Interviewer: What is the target?

Designer: An Hpt domain-containing protein from Cellulosimicrobium, possibly just one domain of it. The site is mostly helical, mixing nonpolar side chains with arginines and aspartates.

Interviewer: The target sequence is: MKDDLRRAWTALADDLDGDAQAVRRFFVAYRDLLVPRIEAAAAALARGDEGEARRMLLTVRSTSLMVGAEEVAAAVTRVLDRSGVRRVADERRALDELRAVARTVLEEVTWLLSDPPTTLGQPIGSKR

The starting binder, a nanobody numbered sequentially along its chain, is: EVQLVESGGGLVQAGGSLRLSCVASGIKYKIFVAAWYRQPPGNERDWVATIGYEETDYADSVKGRFTVSRDNAKNTLYLQMNSLEPEDTATYYCWDEIIRIWGQGTLVTVSS

Here is the predicted structure of the unmutated complex.
Amino acid sequence: MKDDLRRAWTALADDLDGDAQAVRRFFVAYRDLLVPRIEAAAAALARGDEGEARRMLLTVRSTSLMVGAEEVAAAVTRVLDRSGVRRVADERRALDELRAVARTVLEEVTWLLSDPPTTLGQPIGSKR
Amino acid sequence: EVQLVESGGGLVQAGGSLRLSCVASGIKYKIFVAAWYRQPPGNERDWVATIGYEETDYADSVKGRFTVSRDNAKNTLYLQMNSLEPEDTATYYCWDEIIRIWGQGTLVTVSS
Repeated sequence: MKDDLRRAWTALADDLDGDAQAVRRFFVAYRDLLVPRIEAAAAALARGDEGEARRMLLTVRSTSLMVGAEEVAAAVTRVLDRSGVRRVADERRALDELRAVARTVLEEVTWLLSDPPTTLGQPIGSKR
Repeated sequence: EVQLVESGGGLVQAGGSLRLSCVASGIKYKIFVAAWYRQPPGNERDWVATIGYEETDYADSVKGRFTVSRDNAKNTLYLQMNSLEPEDTATYYCWDEIIRIWGQGTLVTVSS
């Protein structure tokens, strides 16, 4: 069910005083940056740069919560909880789970962008 | 139009403190997802701190000395900098991860 993403879109639009373009830019950026950010975090973990990995993962979690993608946020938390774990297999498994959830959410975001909650096109009163 | 405006920079002696502010205009978020970066003279822009949805995180070089916080009602992000060292001299930038914009920067100079 894609209701969480649609609710998040509507909530963000309200928070931005009806600026549909800003809402769209946010969701487009999320769609475009989610996988690159996950892969940058994975690369940082592979080279032992835990600080860079944590920075990237926190960004992914925070932006995921804003779009209503709580399953991605939860998967990021699993990776963060295993950060610094000496067993490479546990870390790899958590990253693969994150990648899988991210792919599912990206399909949902892509569909949402093609049919967003407001079908009128632009808000009444236009941009300020 | 969305803008980020930093303030609070200045000249301070080593061991001193400064508080930087970053005010976001044109947006009203419930939650900022943002970061502070700094660019020392002649160097690349370095990450300093992140304030995310539920957590904060810091570069190792500033842990225990710097604290990031926010006031969502005022659309303002803060960076409290204590125990400043000459190596903290830099232009400090606010970065919004949601809309991917930079502020103009505010200069911090720490003299020995």

What are we judging it on?

Designer: The structures, and the outcomes judged at their interfaces, are all computed rather than measured. Each design edits the nanobody and is compared with the running best, initially the starting sequence.

Interviewer: What happens with E97Y and I98M, in CDR3?

Designer: Binder E97 forms a salt bridge with target R37 and rests against target T59, while binder I98 contacts target F26. The pair is predicted to weaken binding. No reliable pose emerges, and either edit could be responsible.

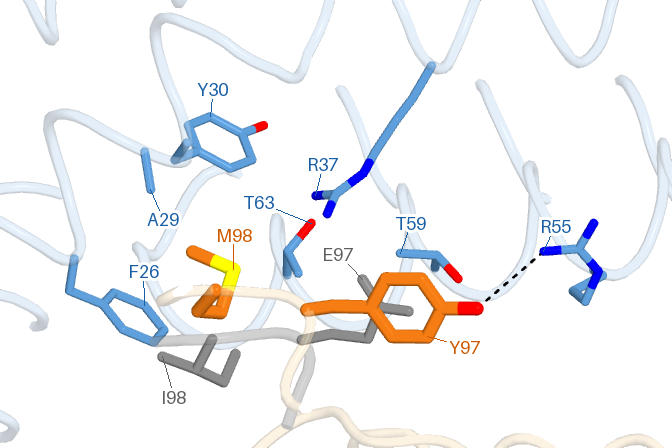
E97Y and I98M near target F26, R37 and T59, with old side chains gray, new ones orange and target residues blue. The close-ups each come from a single predicted structure, whose polar contacts are dashed; the description keeps to bonds found in a majority of the models.

Interviewer: And K30R with E97D?

Designer: Binder K30, in CDR1, lies against target D15, and E97 pairs with target R37. Predicted affinity is about unchanged, so the start stays. The new R30 hydrogen-bonds to the backbone of target D15, and D97 hydrogen-bonds with target R37 and T59. Both edits preserve charge, which may explain the tolerance.

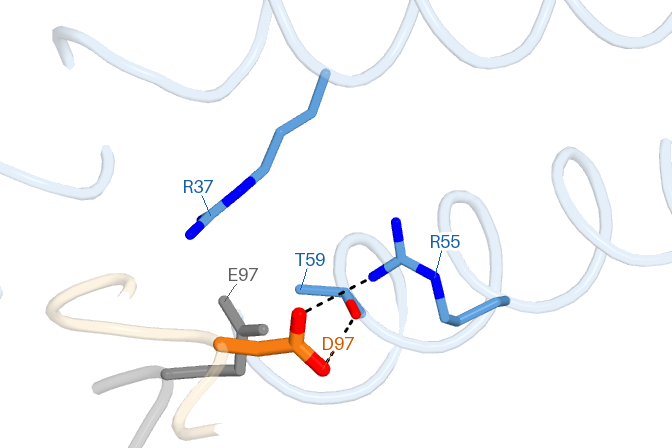
E97D with target R37, R55 and T59.

Interviewer: What about E97Y alone?

Designer: It replaces the glutamate that meets target R37 and T59, and is predicted to be severely damaging. The nanobody has no dependable placement. A bulky, neutral ring probably suits this arginine's surroundings much less than an acid does.

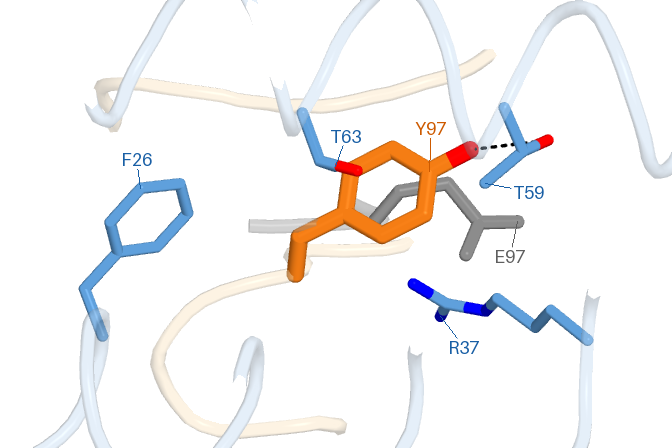
E97Y with target F26, R37, T59 and T63.

Interviewer: How do Y53E and E55D fare in CDR2?

Designer: Binder Y53 lies on target S62, L65 and M66, with a backbone hydrogen bond to that serine. Binder E55 touches target L58 and forms a salt bridge with target R61. Predicted affinity decreases, and the pose is uncertain. Placing charge on a largely nonpolar patch could be costly, as could shortening the acid's reach.

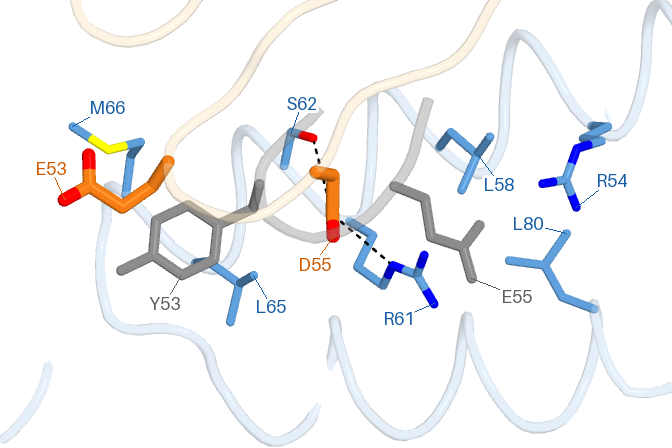
Y53E and E55D near target L58, R61, S62, L65 and M66.

Interviewer: What about E97D with R100Q?

Designer: Both sit near target R37, which attracts binder E97 but shares the charge of binder R100. The latter also contacts target L33. The edits are predicted to be tolerated, with no gain, so neither is kept. D97 retains the salt bridge and Q100 the leucine contact. Removing the possible repulsion brings no apparent benefit in this pairing.

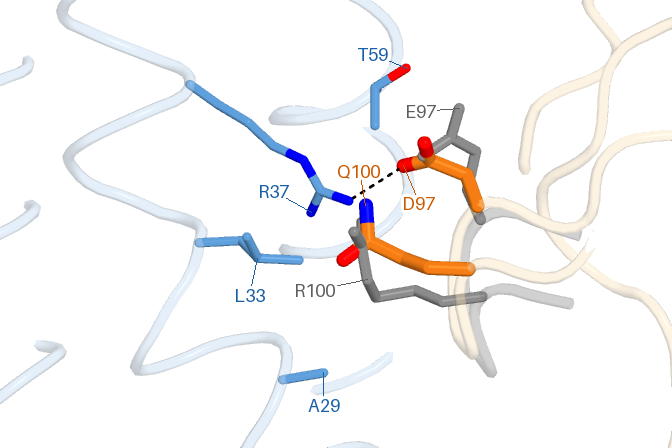
E97D and R100Q with target A29, L33, R37 and T59.

Interviewer: And E55L?

Designer: The binder's glutamate lies along target L58 and pairs with target R61. This design is inferior by the score and has no trustworthy pose. Leucine might suit a neighbouring leucine, but losing the charge attraction may matter more at this stage.

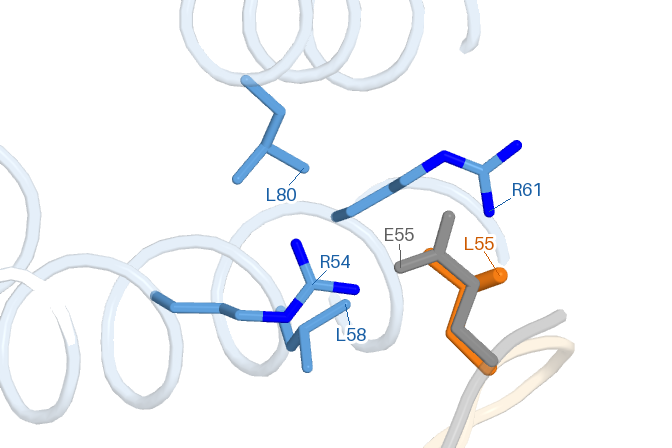
E55L with target R54, L58, R61 and L80.

Interviewer: What do K30R and D57F do together?

Designer: Binder K30 touches target D15. Binder D57, in CDR2, contacts target L58 and forms a salt bridge with target R54. The pair is predicted to strengthen binding and becomes the running best.

R30 hydrogen-bonds to the backbone of target D15 and reaches target L16. F57 gives up the salt bridge but lies on target L58, and binder F32 gains contact with target F26. Better nonpolar packing is a plausible reason, though this design alone cannot divide the credit.

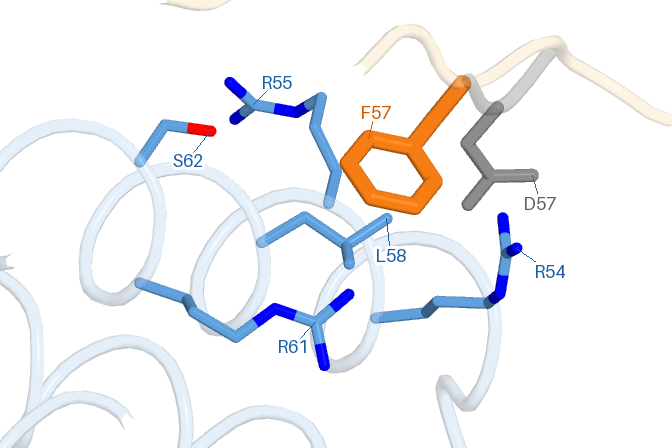
D57F with target R54, R55, L58, R61 and S62.

Interviewer: What about the neighbouring Y58E?

Designer: Binder Y58 only grazes target R54. Predicted affinity hardly moves, and the tyrosine stays. The glutamate finds no lasting partner, suggesting that this position is peripheral.

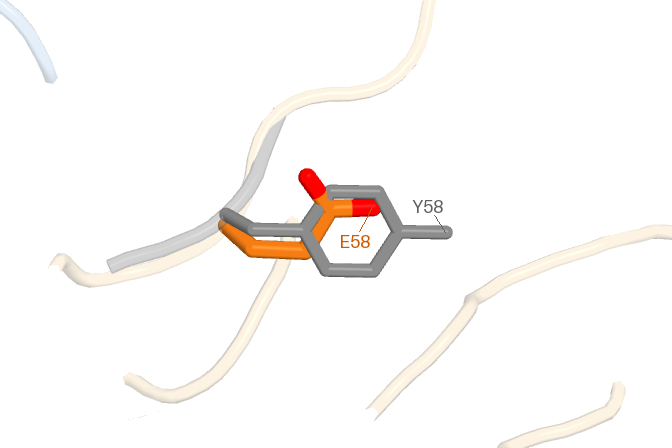
Y58E, with no target residue close enough to be drawn.

Interviewer: And F32E, in CDR1?

Designer: Binder F32 sits against target L12, L16, F26 and M66. The edit is predicted to weaken binding greatly, and no convincing pose is found. That cluster is hydrophobic, so a carboxylate would probably lose its surrounding water without gaining a charged partner.

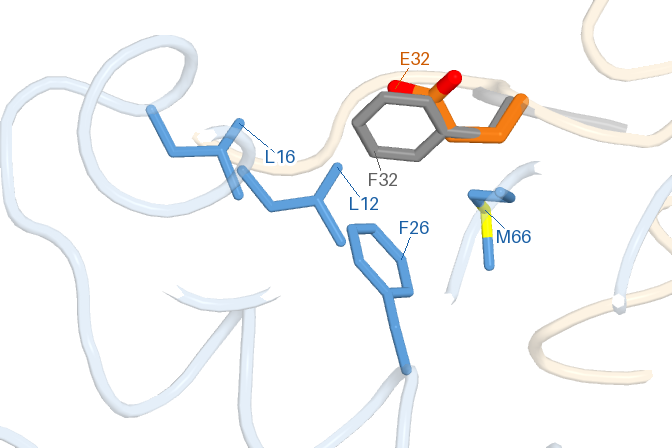
F32E laid onto the earlier design's pose, with target L12, L16, F26 and M66.

Interviewer: What does E54R do?

Designer: Binder E54, in CDR2, has no consistent contact with the target. Predicted affinity increases, and the edit joins the running best. The new arginine forms a salt bridge with target E70. Reversing the charge seems to turn an idle side chain into a partner for a nearby acid.

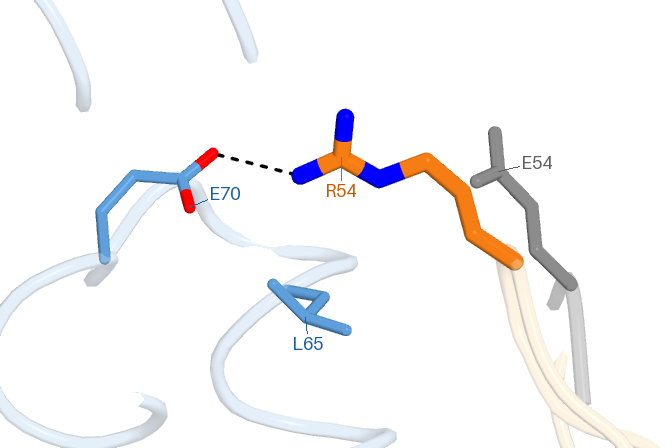
E54R with target L65 and E70.

Interviewer: How about F32L with F57D?

Designer: Binder F32 covers the hydrophobic cluster around target F26, and binder F57 covers target L58. The design is far inferior by the score. Its pose is unresolved. Both edits remove an aromatic ring from a nonpolar contact, so I cannot single out either.

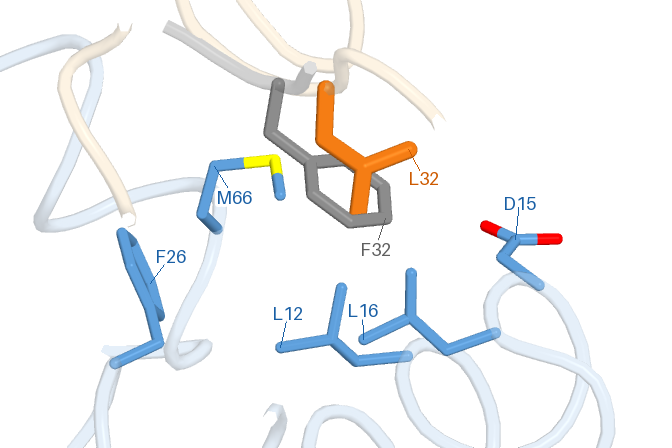
F32L with target L12, D15, L16, F26 and M66.

Interviewer: And Y53S?

Designer: In the running best, binder Y53 rests on target L65 and M66. Predicted affinity decreases sharply. Serine still touches the methionine but loses the leucine, probably because it is too small to cover the patch.

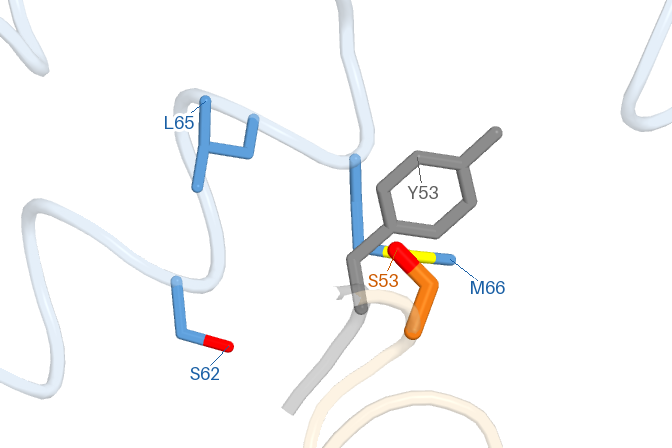
Y53S with target S62, L65 and M66.

Interviewer: What about F57D by itself?

Designer: It restores the original aspartate where the binder's ring meets target L58, and is predicted to be very damaging. Yet the salt bridge with target R54 returns, the leucine contact persists, and binder K28 pairs with target D17. I infer that covering the leucine with a ring is worth more than those charge pairs. This supports a role for D57F in the earlier gain, and means F32L need not have caused the loss when paired with F57D.

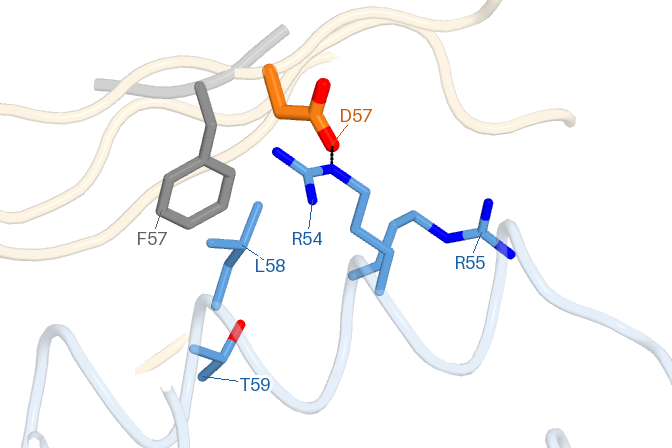
F57D with target R54, R55, L58 and T59.

Interviewer: And F32Y with E97D?

Designer: Binder F32 contacts target L12, L16, F26 and M66, while binder E97 engages target R37 and T59. These edits are predicted to weaken binding. Y32 hydrogen-bonds to target D15 but leaves target L12. D97 keeps the salt bridge but loses its backbone hydrogen bond and the threonine contact. Since E97D was tolerated in earlier pairings, I suspect the hydroxyl disturbs the hydrophobic fit, though that is not isolated.

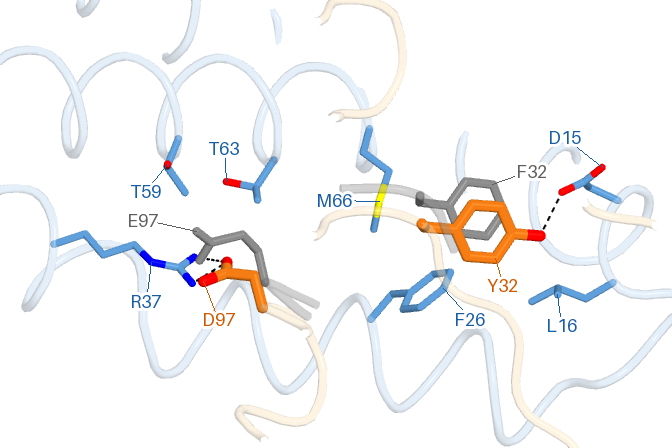
F32Y and E97D near target D15, L16, F26, R37, T59 and M66.

Interviewer: What happens with K28Y and Y53I?

Designer: Binder K28, in CDR1, only brushes target L16 and D19, whereas binder Y53 lies on target L65 and M66. Predicted affinity decreases steeply, without a credible pose. Given the serine result, losing the ring at 53 is a likely cause, but K28Y may contribute.

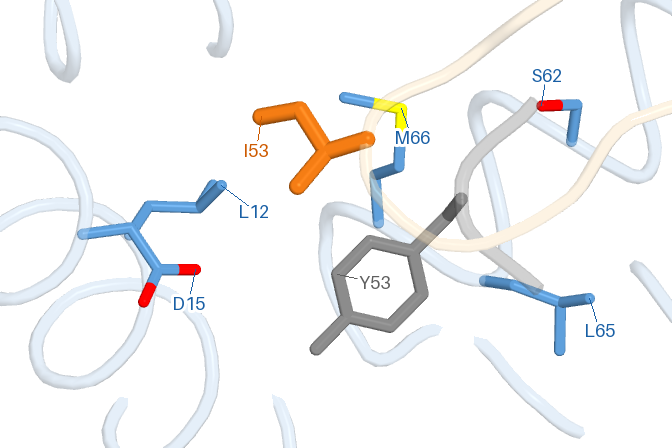
Y53I with target L12, D15, S62, L65 and M66.

Interviewer: What about F32M with V33L?

Designer: Binder F32 occupies the hydrophobic cluster, and binder V33 touches target T63. The pair is predicted to be advantageous and is carried forward. M32 keeps target L12, L16 and F26 but leaves M66, while the binder's L33 only skims target R37, T59 and T63.

Elsewhere, binder Y29 reaches target R25, binder R30 forms a salt bridge with target D19, and binder Y53 meets target D15. Binder E55 loses its salt bridge with target R61, and binder E97 leaves target T59. Flexible methionine may let the interface settle differently, but neither edit can take the credit alone.

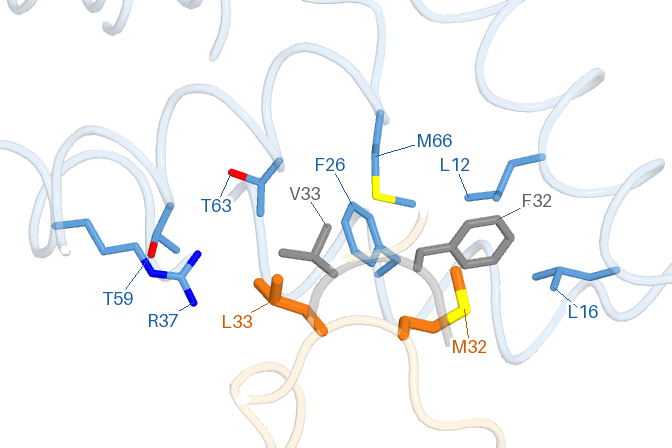
F32M and V33L with target L12, L16, F26, R37, T59, T63 and M66.

Interviewer: And F57M with I99D?

Designer: Binder F57 lies on target L58, and binder I99, in CDR3, is only faintly in contact with target R25. The result is far inferior by the score. M57 still meets the leucine and D99 forms a salt bridge with target R25, but the pose shifts. Binder E55 regains target R61, while binder Y29 loses target R25 and binder R30 loses target L16 and D19. Either edit might be pulling CDR1 out of place.

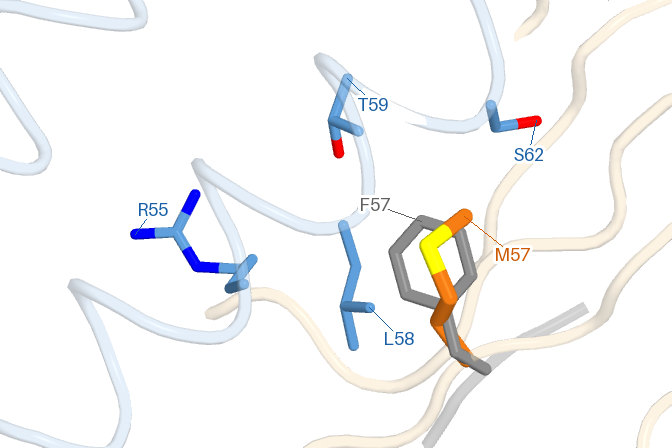
F57M with target R55, L58, T59 and S62.

Interviewer: Which design is best overall?

Designer: The one carrying K30R, F32M, V33L, E54R and D57F. It is far superior to the start by the score, with moderate confidence in its predicted interface. There, binder R54 pairs with target D15 instead of E70, so its partner is not fixed.

Its sequence is: EVQLVESGGGLVQAGGSLRLSCVASGIKYRIMLAAWYRQPPGNERDWVATIGYRETFYADSVKGRFTVSRDNAKNTLYLQMNSLEPEDTATYYCWDEIIRIWGQGTLVTVSS

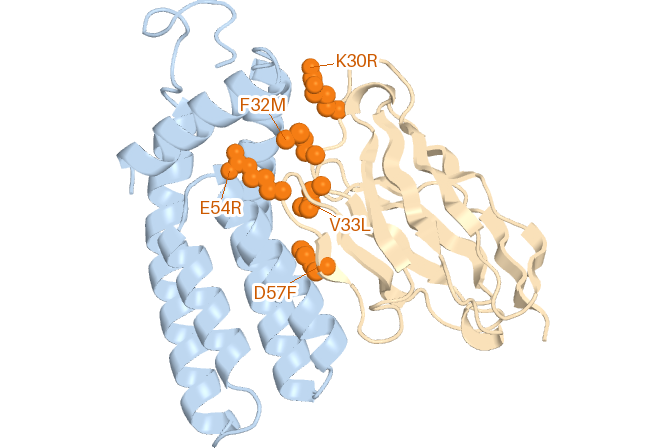
The whole final complex, with the target pale blue, the binder pale orange and side chains that differ from the start as orange spheres.

Interviewer: So what does this target want from a binder?

Designer: The predictions favor nonpolar coverage flanked by matching charges. Binder position 32 suits a hydrophobic side chain against target L12, L16 and F26, with methionine in the best design, alongside leucine at 33. They favor phenylalanine at 57 over target L58, and tyrosine at 53 by target M66.

Arginines at binder positions 30 and 54 meet the target's acidic residues, and an acid at 97 meets target R37. Glutamate at 55 is worth keeping, although its salt bridge is absent from the best design. The binder's framework residues Y37 and W47 hold target R55, and its I98 covers target F26.

The predictions argue against an acid at 32, tyrosine at 97, leucine at 55, and giving up the rings at 53 or 57. A new salt bridge is no guarantee of a predicted gain, especially when it costs nonpolar packing.